The target, a helix-turn-helix transcriptional regulator from Streptomyces: MPRPTQPDDRVIARRRRVGEQVRRVREHHNLTQLDVCGRSGVDVATYSRIEQGHSSPKLDTLIRIADAIGCELVDFFR

The starting binder, a 124-residue nanobody: EVQLLESGGGEVQPGGSLRLSCAASGFTISSYQMSWYRQAPGKQREWVSTIFGKGLTGYAESVKGRFTISRDNAKNTLYLQMSSLRAEDTAVYYCARNKVYTDDDDVTSGGDVWGQGTLVTVKP

Predicted starting complex, target first:
Amino acid sequence: MPRPTQPDDRVIARRRRVGEQVRRVREHHNLTQLDVCGRSGVDVATYSRIEQGHSSPKLDTLIRIADAIGCELVDFFR
Amino acid sequence: EVQLLESGGGEVQPGGSLRLSCAASGFTISSYQMSWYRQAPGKQREWVSTIFGKGLTGYAESVKGRFTISRDNAKNTLYLQMSSLRAEDTAVYYCARNKVYTDDDDVTSGGDVWGQGTLVTVKP
Repeated sequence: MPRPTQPDDRVIARRRRVGEQVRRVREHHNLTQLDVCGRSGVDVATYSRIEQGHSSPKLDTLIRIADAIGCELVDFFR
Repeated sequence: EVQLLESGGGEVQPGGSLRLSCAASGFTISSYQMSWYRQAPGKQREWVSTIFGKGLTGYAESVKGRFTISRDNAKNTLYLQMSSLRAEDTAVYYCARNKVYTDDDDVTSGGDVWGQGTLVTVKP
């Protein structure tokens, strides 16, 4: 018998929330996704997936994004 | 050898226009993400604009609506059209070929490639 599944749904929901916070912070600063990608050097497709919660970004990637927006890293986790 | 050479800087009155050029050699400009940066005396270098491989563009808020990045693939040359220039646009302008980061790995083909810069001075 397979074990009960892990609470991956909770992880996915919270990852989506982080992606939504990245989007909200970017929009608060009046930046497009292309503006952030141009300043940060993060690949455009990679960035789009991060905001949608479709990938789990590395810490370094989030740091680059925060620096490009001009916000604190913690702002993505509020 | 990979090189970037900026030109077109000079003195201009407020409200004036200039077009900066960046001639690239040793690589095909359209295959890369290309940017302009600027550095005013005593300040940190700041990002101005990027053109992506497919021609999409991004801009710093301070230059949106006034500056346009473009390229001529046949001449292998990047441009920055600057208009409505202000005193705060006075800086040395640099073009760059950017390293691009993905979540899966580091892009390890080397760091950014920079030109030597061209000075833009906006005078009263």

Residues are numbered sequentially along each chain, not by an antibody scheme. All structures and outcomes here were computed, so better and worse refer to predictions and not to measured affinities.

The site had three parts. A helical stretch of the target, Leu34 to Arg39, met the binder's second binding loop (CDR2) and its framework residues Trp47 and Lys64. The adjoining target loop, Gly41 to Asp43, paired with the backbone of the third binding loop (CDR3), which also reached a patch formed by target Pro57, Lys58 and Thr61. Each variant was made by replacing residues in the template, the best binder up to that point.

## Variant 1: Thr108Val

Thr108, in CDR3, had no lasting contact with the target. With Thr108Val in place, predicted binding was weaker than for the template. The variant could not be placed reliably on the target. Valine trades threonine's hydroxyl for a methyl group, but the contacts did not explain why that mattered.

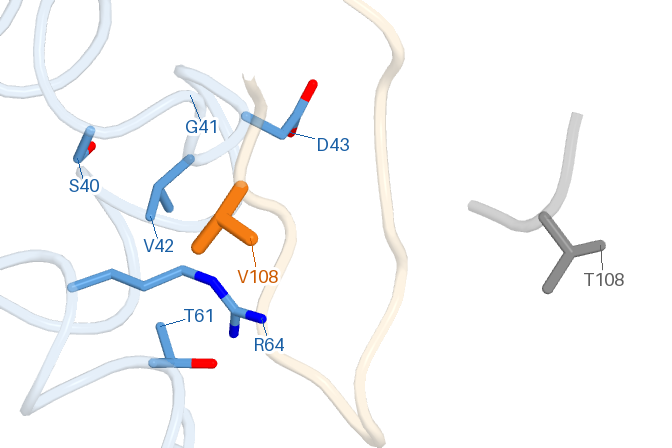
Thr108Val overlaid on the template's pose near target Ser40 to Asp43, Thr61 and Arg64, with the old side chain gray, the new one orange and target residues blue. Throughout, dashed lines are the polar contacts of just the one model drawn; some don't hold up in repeat predictions, and the text doesn't count them.

## Variant 2: Leu56Val + Thr102Asn

Leu56 in CDR2 rested against target Leu34, and Thr102 in CDR3 against target Asp43. In the presence of both replacements, modelled binding appeared greatly diminished. No dependable arrangement of the complex emerged. The shorter valine may have fallen short of Leu34, or asparagine may have fitted poorly beside Asp43, but neither was tested alone.

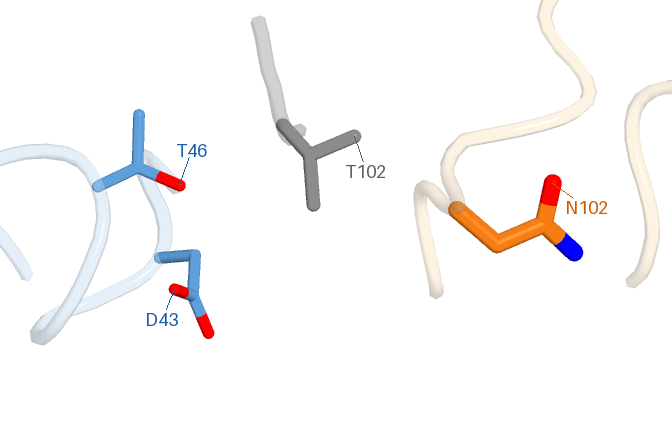
Thr102Asn overlaid on the template's pose, with target Asp43 and Thr46.

## Variant 3: Thr50Ile + Asp105Tyr

Thr50 in CDR2 lay against target Gly38 and hydrogen-bonded to its backbone, while Asp105 in CDR3 only grazed target Lys58. Predicted affinity for this variant went down sharply, and its contacts were uncertain. Isoleucine lacks the hydroxyl for that hydrogen bond, and tyrosine removes a negative charge near a lysine, so either could have been responsible.

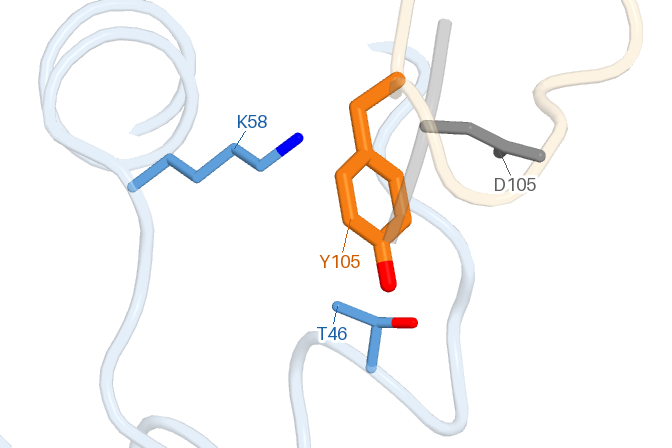
Asp105Tyr overlaid on the template's pose, with target Thr46 and Lys58.

## Variant 4: Val100His + Asp105Trp

Both positions lay in CDR3, where Val100 touched target Asp43 and Asp105 sat at the edge of target Lys58. The pair seemed to hurt predicted binding badly. The binder found no convincing position, perhaps because the loop could not accommodate one or both of the larger rings.

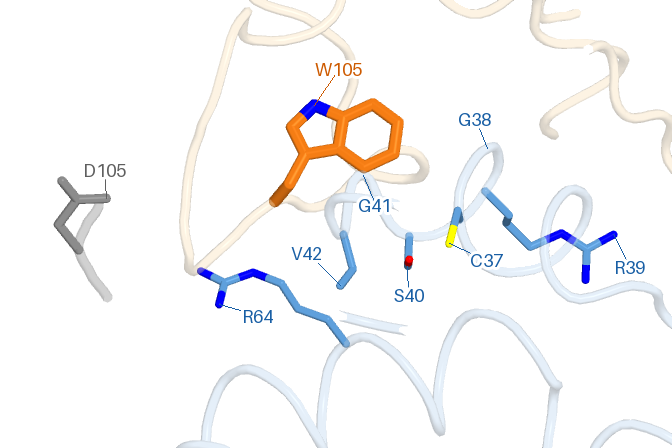
Asp105Trp overlaid on the template's pose, with target Cys37 to Val42 and Arg64.

## Variant 5: Lys54Ser

Lys54 belonged to CDR2 but made no consistent contact with the target. The prediction for Lys54Ser was a gain in binding, and this variant became the template.

Serine made no consistent contact either, although the backbone of binder Thr102 gained a hydrogen bond to target Thr46. Removing a long, positively charged side chain may have helped indirectly, but the local contacts offered no explanation.

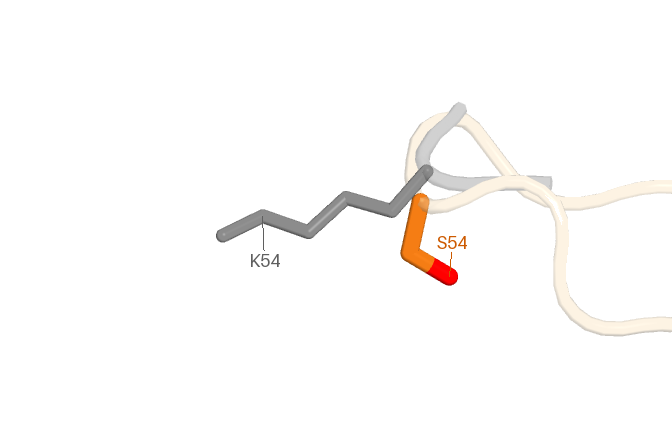
Lys54Ser, with no target residue near enough to be drawn.

## Variant 6: Phe52Leu + Asp103Leu

Phe52 in CDR2 nestled against target Leu34, Cys37, Gly38 and Val44. Asp103 in CDR3 touched target Pro57, Lys58 and Thr61, hydrogen-bonding to Thr61 and the Lys58 backbone. The binder carrying both leucines fell far short of the template in predicted binding.

Its placement was unresolved. Leucine offers neither a broad aromatic face nor side-chain hydrogen bonds, so either anchor may have been weakened.

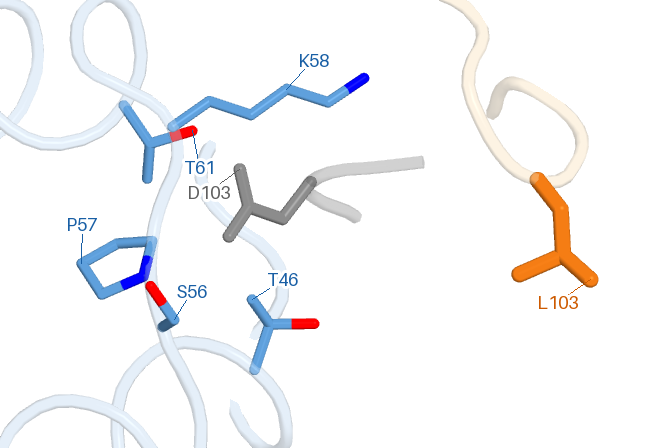
Asp103Leu overlaid on the template's pose, with target Thr46, Ser56 to Lys58 and Thr61.

## Variant 7: Tyr32Asn + Gly110Pro

Neither Tyr32 in CDR1 nor Gly110 in CDR3 engaged the target steadily. With Tyr32Asn + Gly110Pro in place, predicted binding was much stronger, and both joined Lys54Ser in the template.

The new residues also lacked steady contacts. Binder Thr102 even lost its hydrogen bond to target Thr46, and binder Asp103 its packing against target Lys58, so these contact changes did not account for the gain. Proline restricts a backbone that glycine leaves flexible and may have steadied CDR3, but Asn32 could equally have been responsible.

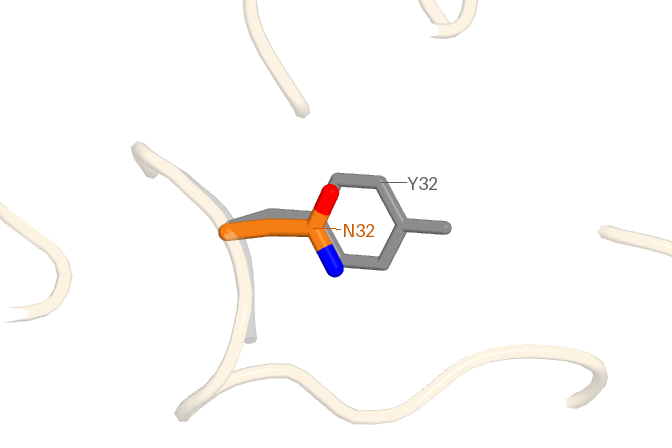
Tyr32Asn, with no target residue within drawing range.

## Variant 8: Asp105Trp

In the new template, binder Asp105 formed a salt bridge with target Lys58. In the presence of Asp105Trp, computed binding appeared diminished. Tryptophan found no stable partner, although binder Asp103 regained its packing against Lys58. The likeliest cost was the lost charge pair, which a neutral ring could not reproduce.

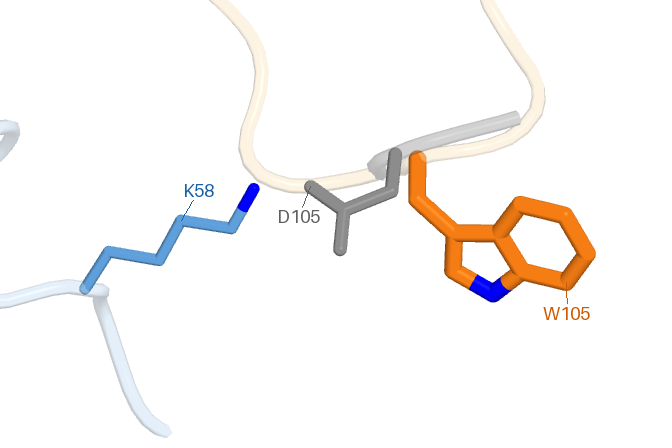
Asp105Trp with target Lys58.

## Variant 9: Tyr59Pro + Tyr101Leu

The backbone of Tyr59 in CDR2 hydrogen-bonded to target Asp35. Tyr101 in CDR3 made backbone-to-backbone hydrogen bonds with target Gly41 and Asp43 and leaned on target Gly41 and Arg64. Predicted affinity for this variant dropped steeply.

No trustworthy complex was obtained. Proline has no backbone amide hydrogen to donate to Asp35, and leucine lacks tyrosine's ring, making both plausible causes.

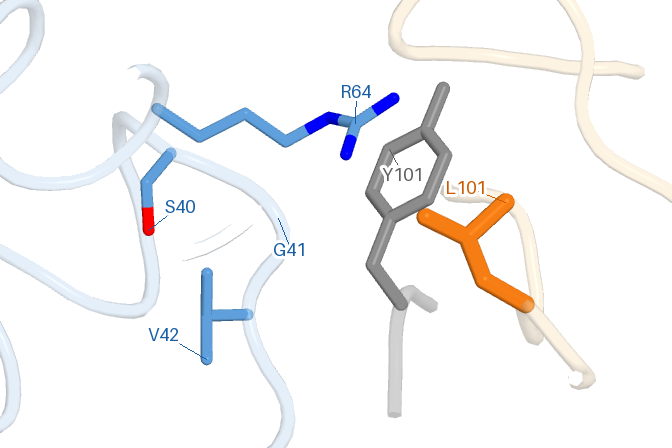
Tyr101Leu overlaid on the template's pose, with target Ser40 to Val42 and Arg64.

## Variant 10: Tyr101Ala

This replacement changed only Tyr101, the binder's partner for target Gly41, Asp43 and Arg64. It seemed to hurt predicted binding severely and left the binder's position in doubt. Alanine can still make backbone hydrogen bonds, so the side chain itself probably mattered, perhaps by lying against Arg64 and holding the paired backbones in register.

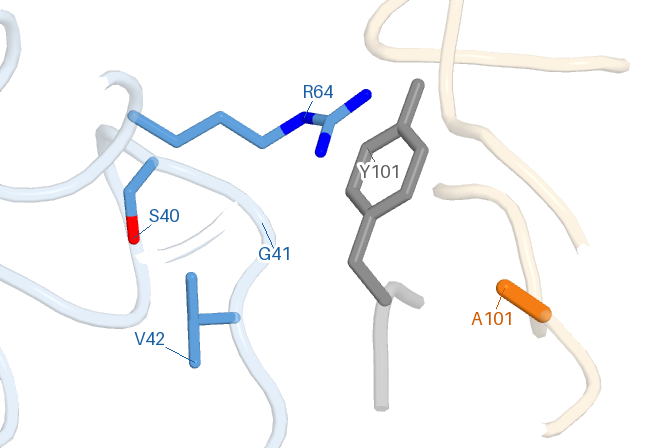
Tyr101Ala overlaid on the template's pose, with target Ser40 to Val42 and Arg64.

## Variant 11: Gly58Tyr + Val100Leu

Gly58 in CDR2 brushed target Leu34 and Asp35, and Val100 in CDR3 sat against target Asp43. The prediction for this pair was a large loss of binding. The new contacts could not be assigned with confidence. Both replacements added bulk, which may have crowded the target's helix, its loop or both.

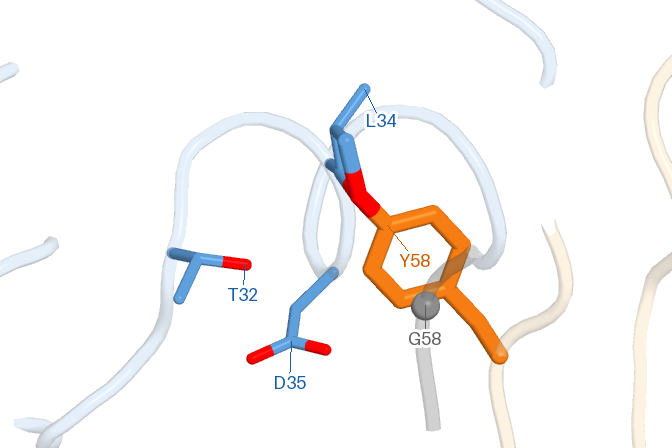
Gly58Tyr with target Thr32, Leu34 and Asp35.

## Variant 12: Phe52Ile

The ring of binder Phe52 spanned target Leu34, Cys37, Gly38 and Val44. The binder carrying Phe52Ile greatly underperformed the template in predicted binding.

Isoleucine kept only Val44, and the binder shifted. Its Thr50 lost hold of target Gly38, and its Tyr59 lost the hydrogen bond to target Asp35. New contacts from binder Gln33 to target Asp43 and Val44, and from binder Tyr101 to target Val42, did not compensate. The flat ring probably seated CDR2 on the helix in a way that a branched side chain could not, despite also being hydrophobic.

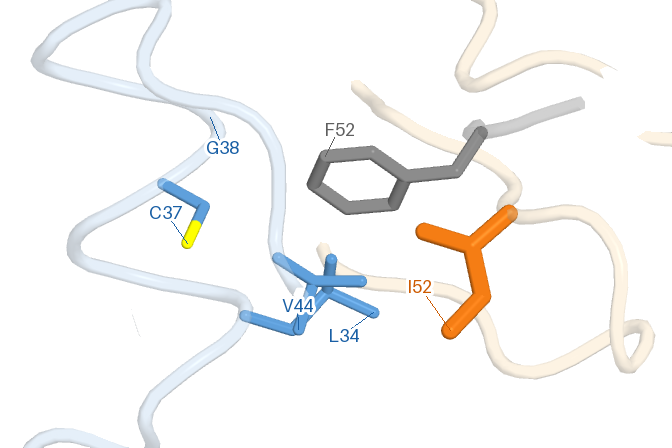
Phe52Ile with target Leu34, Cys37, Gly38 and Val44.

## Variant 13: Tyr59His + Asp105Glu

Binder Tyr59 bonded through its backbone to target Asp35, and binder Asp105 paired with target Lys58. With both replacements in place, binding was predicted to be far weaker than for the template.

No clear binding mode emerged. Histidine retains the backbone amide and glutamate the charge, so the contacts gave no simple explanation, though side-chain shape or length may have mattered.

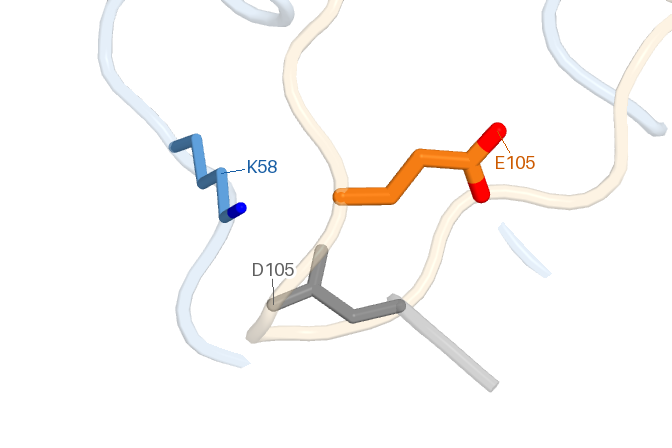
Asp105Glu with target Lys58.

## Variant 14: Thr50Asp

Binder Thr50 fitted against target Gly38 and hydrogen-bonded to its backbone. In the presence of Thr50Asp, modelled binding appeared greatly diminished, and the binder had no well-defined position. Threonine can donate a hydrogen bond to a backbone carbonyl, whereas charged aspartate cannot. Burying that charge against the helix may have added to the cost.

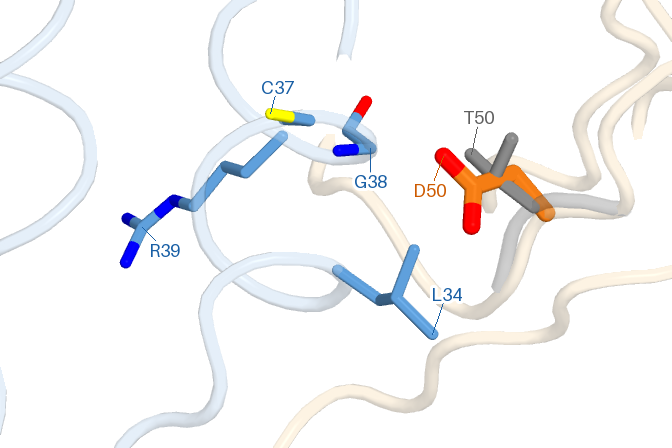
Thr50Asp overlaid on the template's pose, with target Leu34 and Cys37 to Arg39.

## Variant 15: Thr50Gln + Asp103Phe

Binder Thr50 held target Gly38. Binder Asp103 lay against target Thr46, Pro57 and Thr61, with hydrogen bonds to Thr61 and the Lys58 backbone. Predicted affinity for this variant fell a long way.

The geometry of the complex was uncertain. Glutamine, though polar, may have been too long for the space at Gly38, while phenylalanine could not supply aspartate's hydrogen bonds. Their effects were not separated.

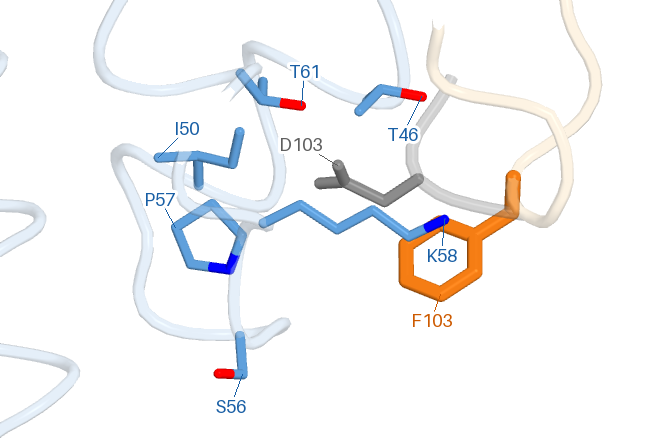
Asp103Phe overlaid on the template's pose, with target Thr46, Ile50, Ser56 to Lys58 and Thr61.

## Variant 16: Phe52Asp + Gly58Lys

In CDR2, Phe52 covered target Leu34, Cys37, Gly38 and Val44, while Gly58 lightly touched target Leu34 and Asp35. The pair seemed to do great harm to predicted binding, and no credible placement was found. Aspartate probably suited the nonpolar patch poorly, and lysine may have lacked room despite the opposite charge on Asp35.

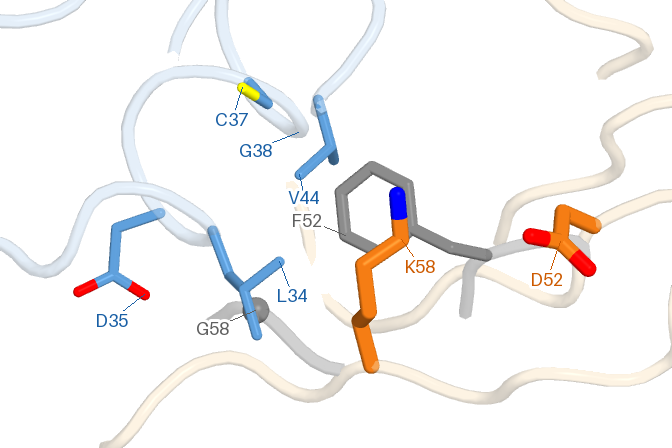
Phe52Asp + Gly58Lys with target Leu34, Asp35, Cys37, Gly38 and Val44.

## The final design and what the predictions favored

The best design was variant 7, carrying Tyr32Asn + Lys54Ser + Gly110Pro: EVQLLESGGGEVQPGGSLRLSCAASGFTISSNQMSWYRQAPGKQREWVSTIFGSGLTGYAESVKGRFTISRDNAKNTLYLQMSSLRAEDTAVYYCARNKVYTDDDDVTSPGDVWGQGTLVTVKP

Its predicted binding was far better than that of the starting nanobody, although confidence in the modelled interface was moderate.

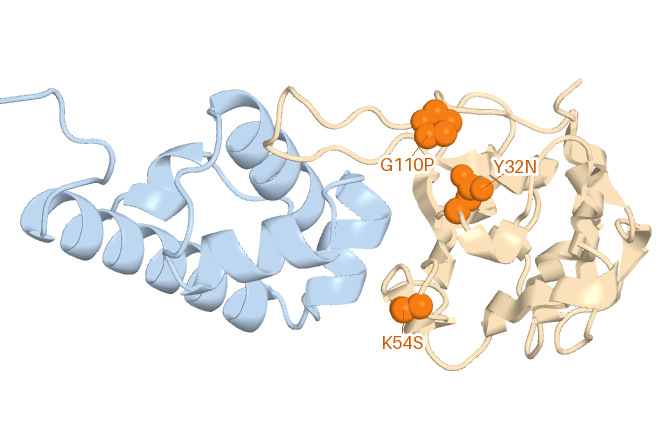
The final complex, with the target pale blue, the binder pale orange and the side chains that differ from the start as orange spheres.

Against the target's helix, the predictions favored a binder with an aromatic ring at position 52 and a small hydrogen-bond donor, threonine, at 50. Around these, binder Trp47 covered target Asp35, Gly38 and Arg39, binder Leu56 met target Leu34, and the binder's Tyr59 backbone and Lys64 side chain engaged target Asp35. Trp47 and Lys64 were never varied.

In CDR3, the predictions favored tyrosine at 101, against target Gly41 and Arg64, and aspartate at 105, opposite target Lys58. They also supported keeping binder Asp103 for its hydrogen bonds, Val100 and Thr102 beside target Asp43, and the small Gly58 in CDR2, though these were changed only in paired replacements.

The changes to avoid were removing the rings at 52 and 101, placing charge at 50 and, less certainly, adding bulk at close contacts. Every predicted gain came from positions without steady target contact, although Thr108Val showed that such positions could also carry a cost. Overall, the predictions favored preserving the contacting side chains and exploring the loop residues around them.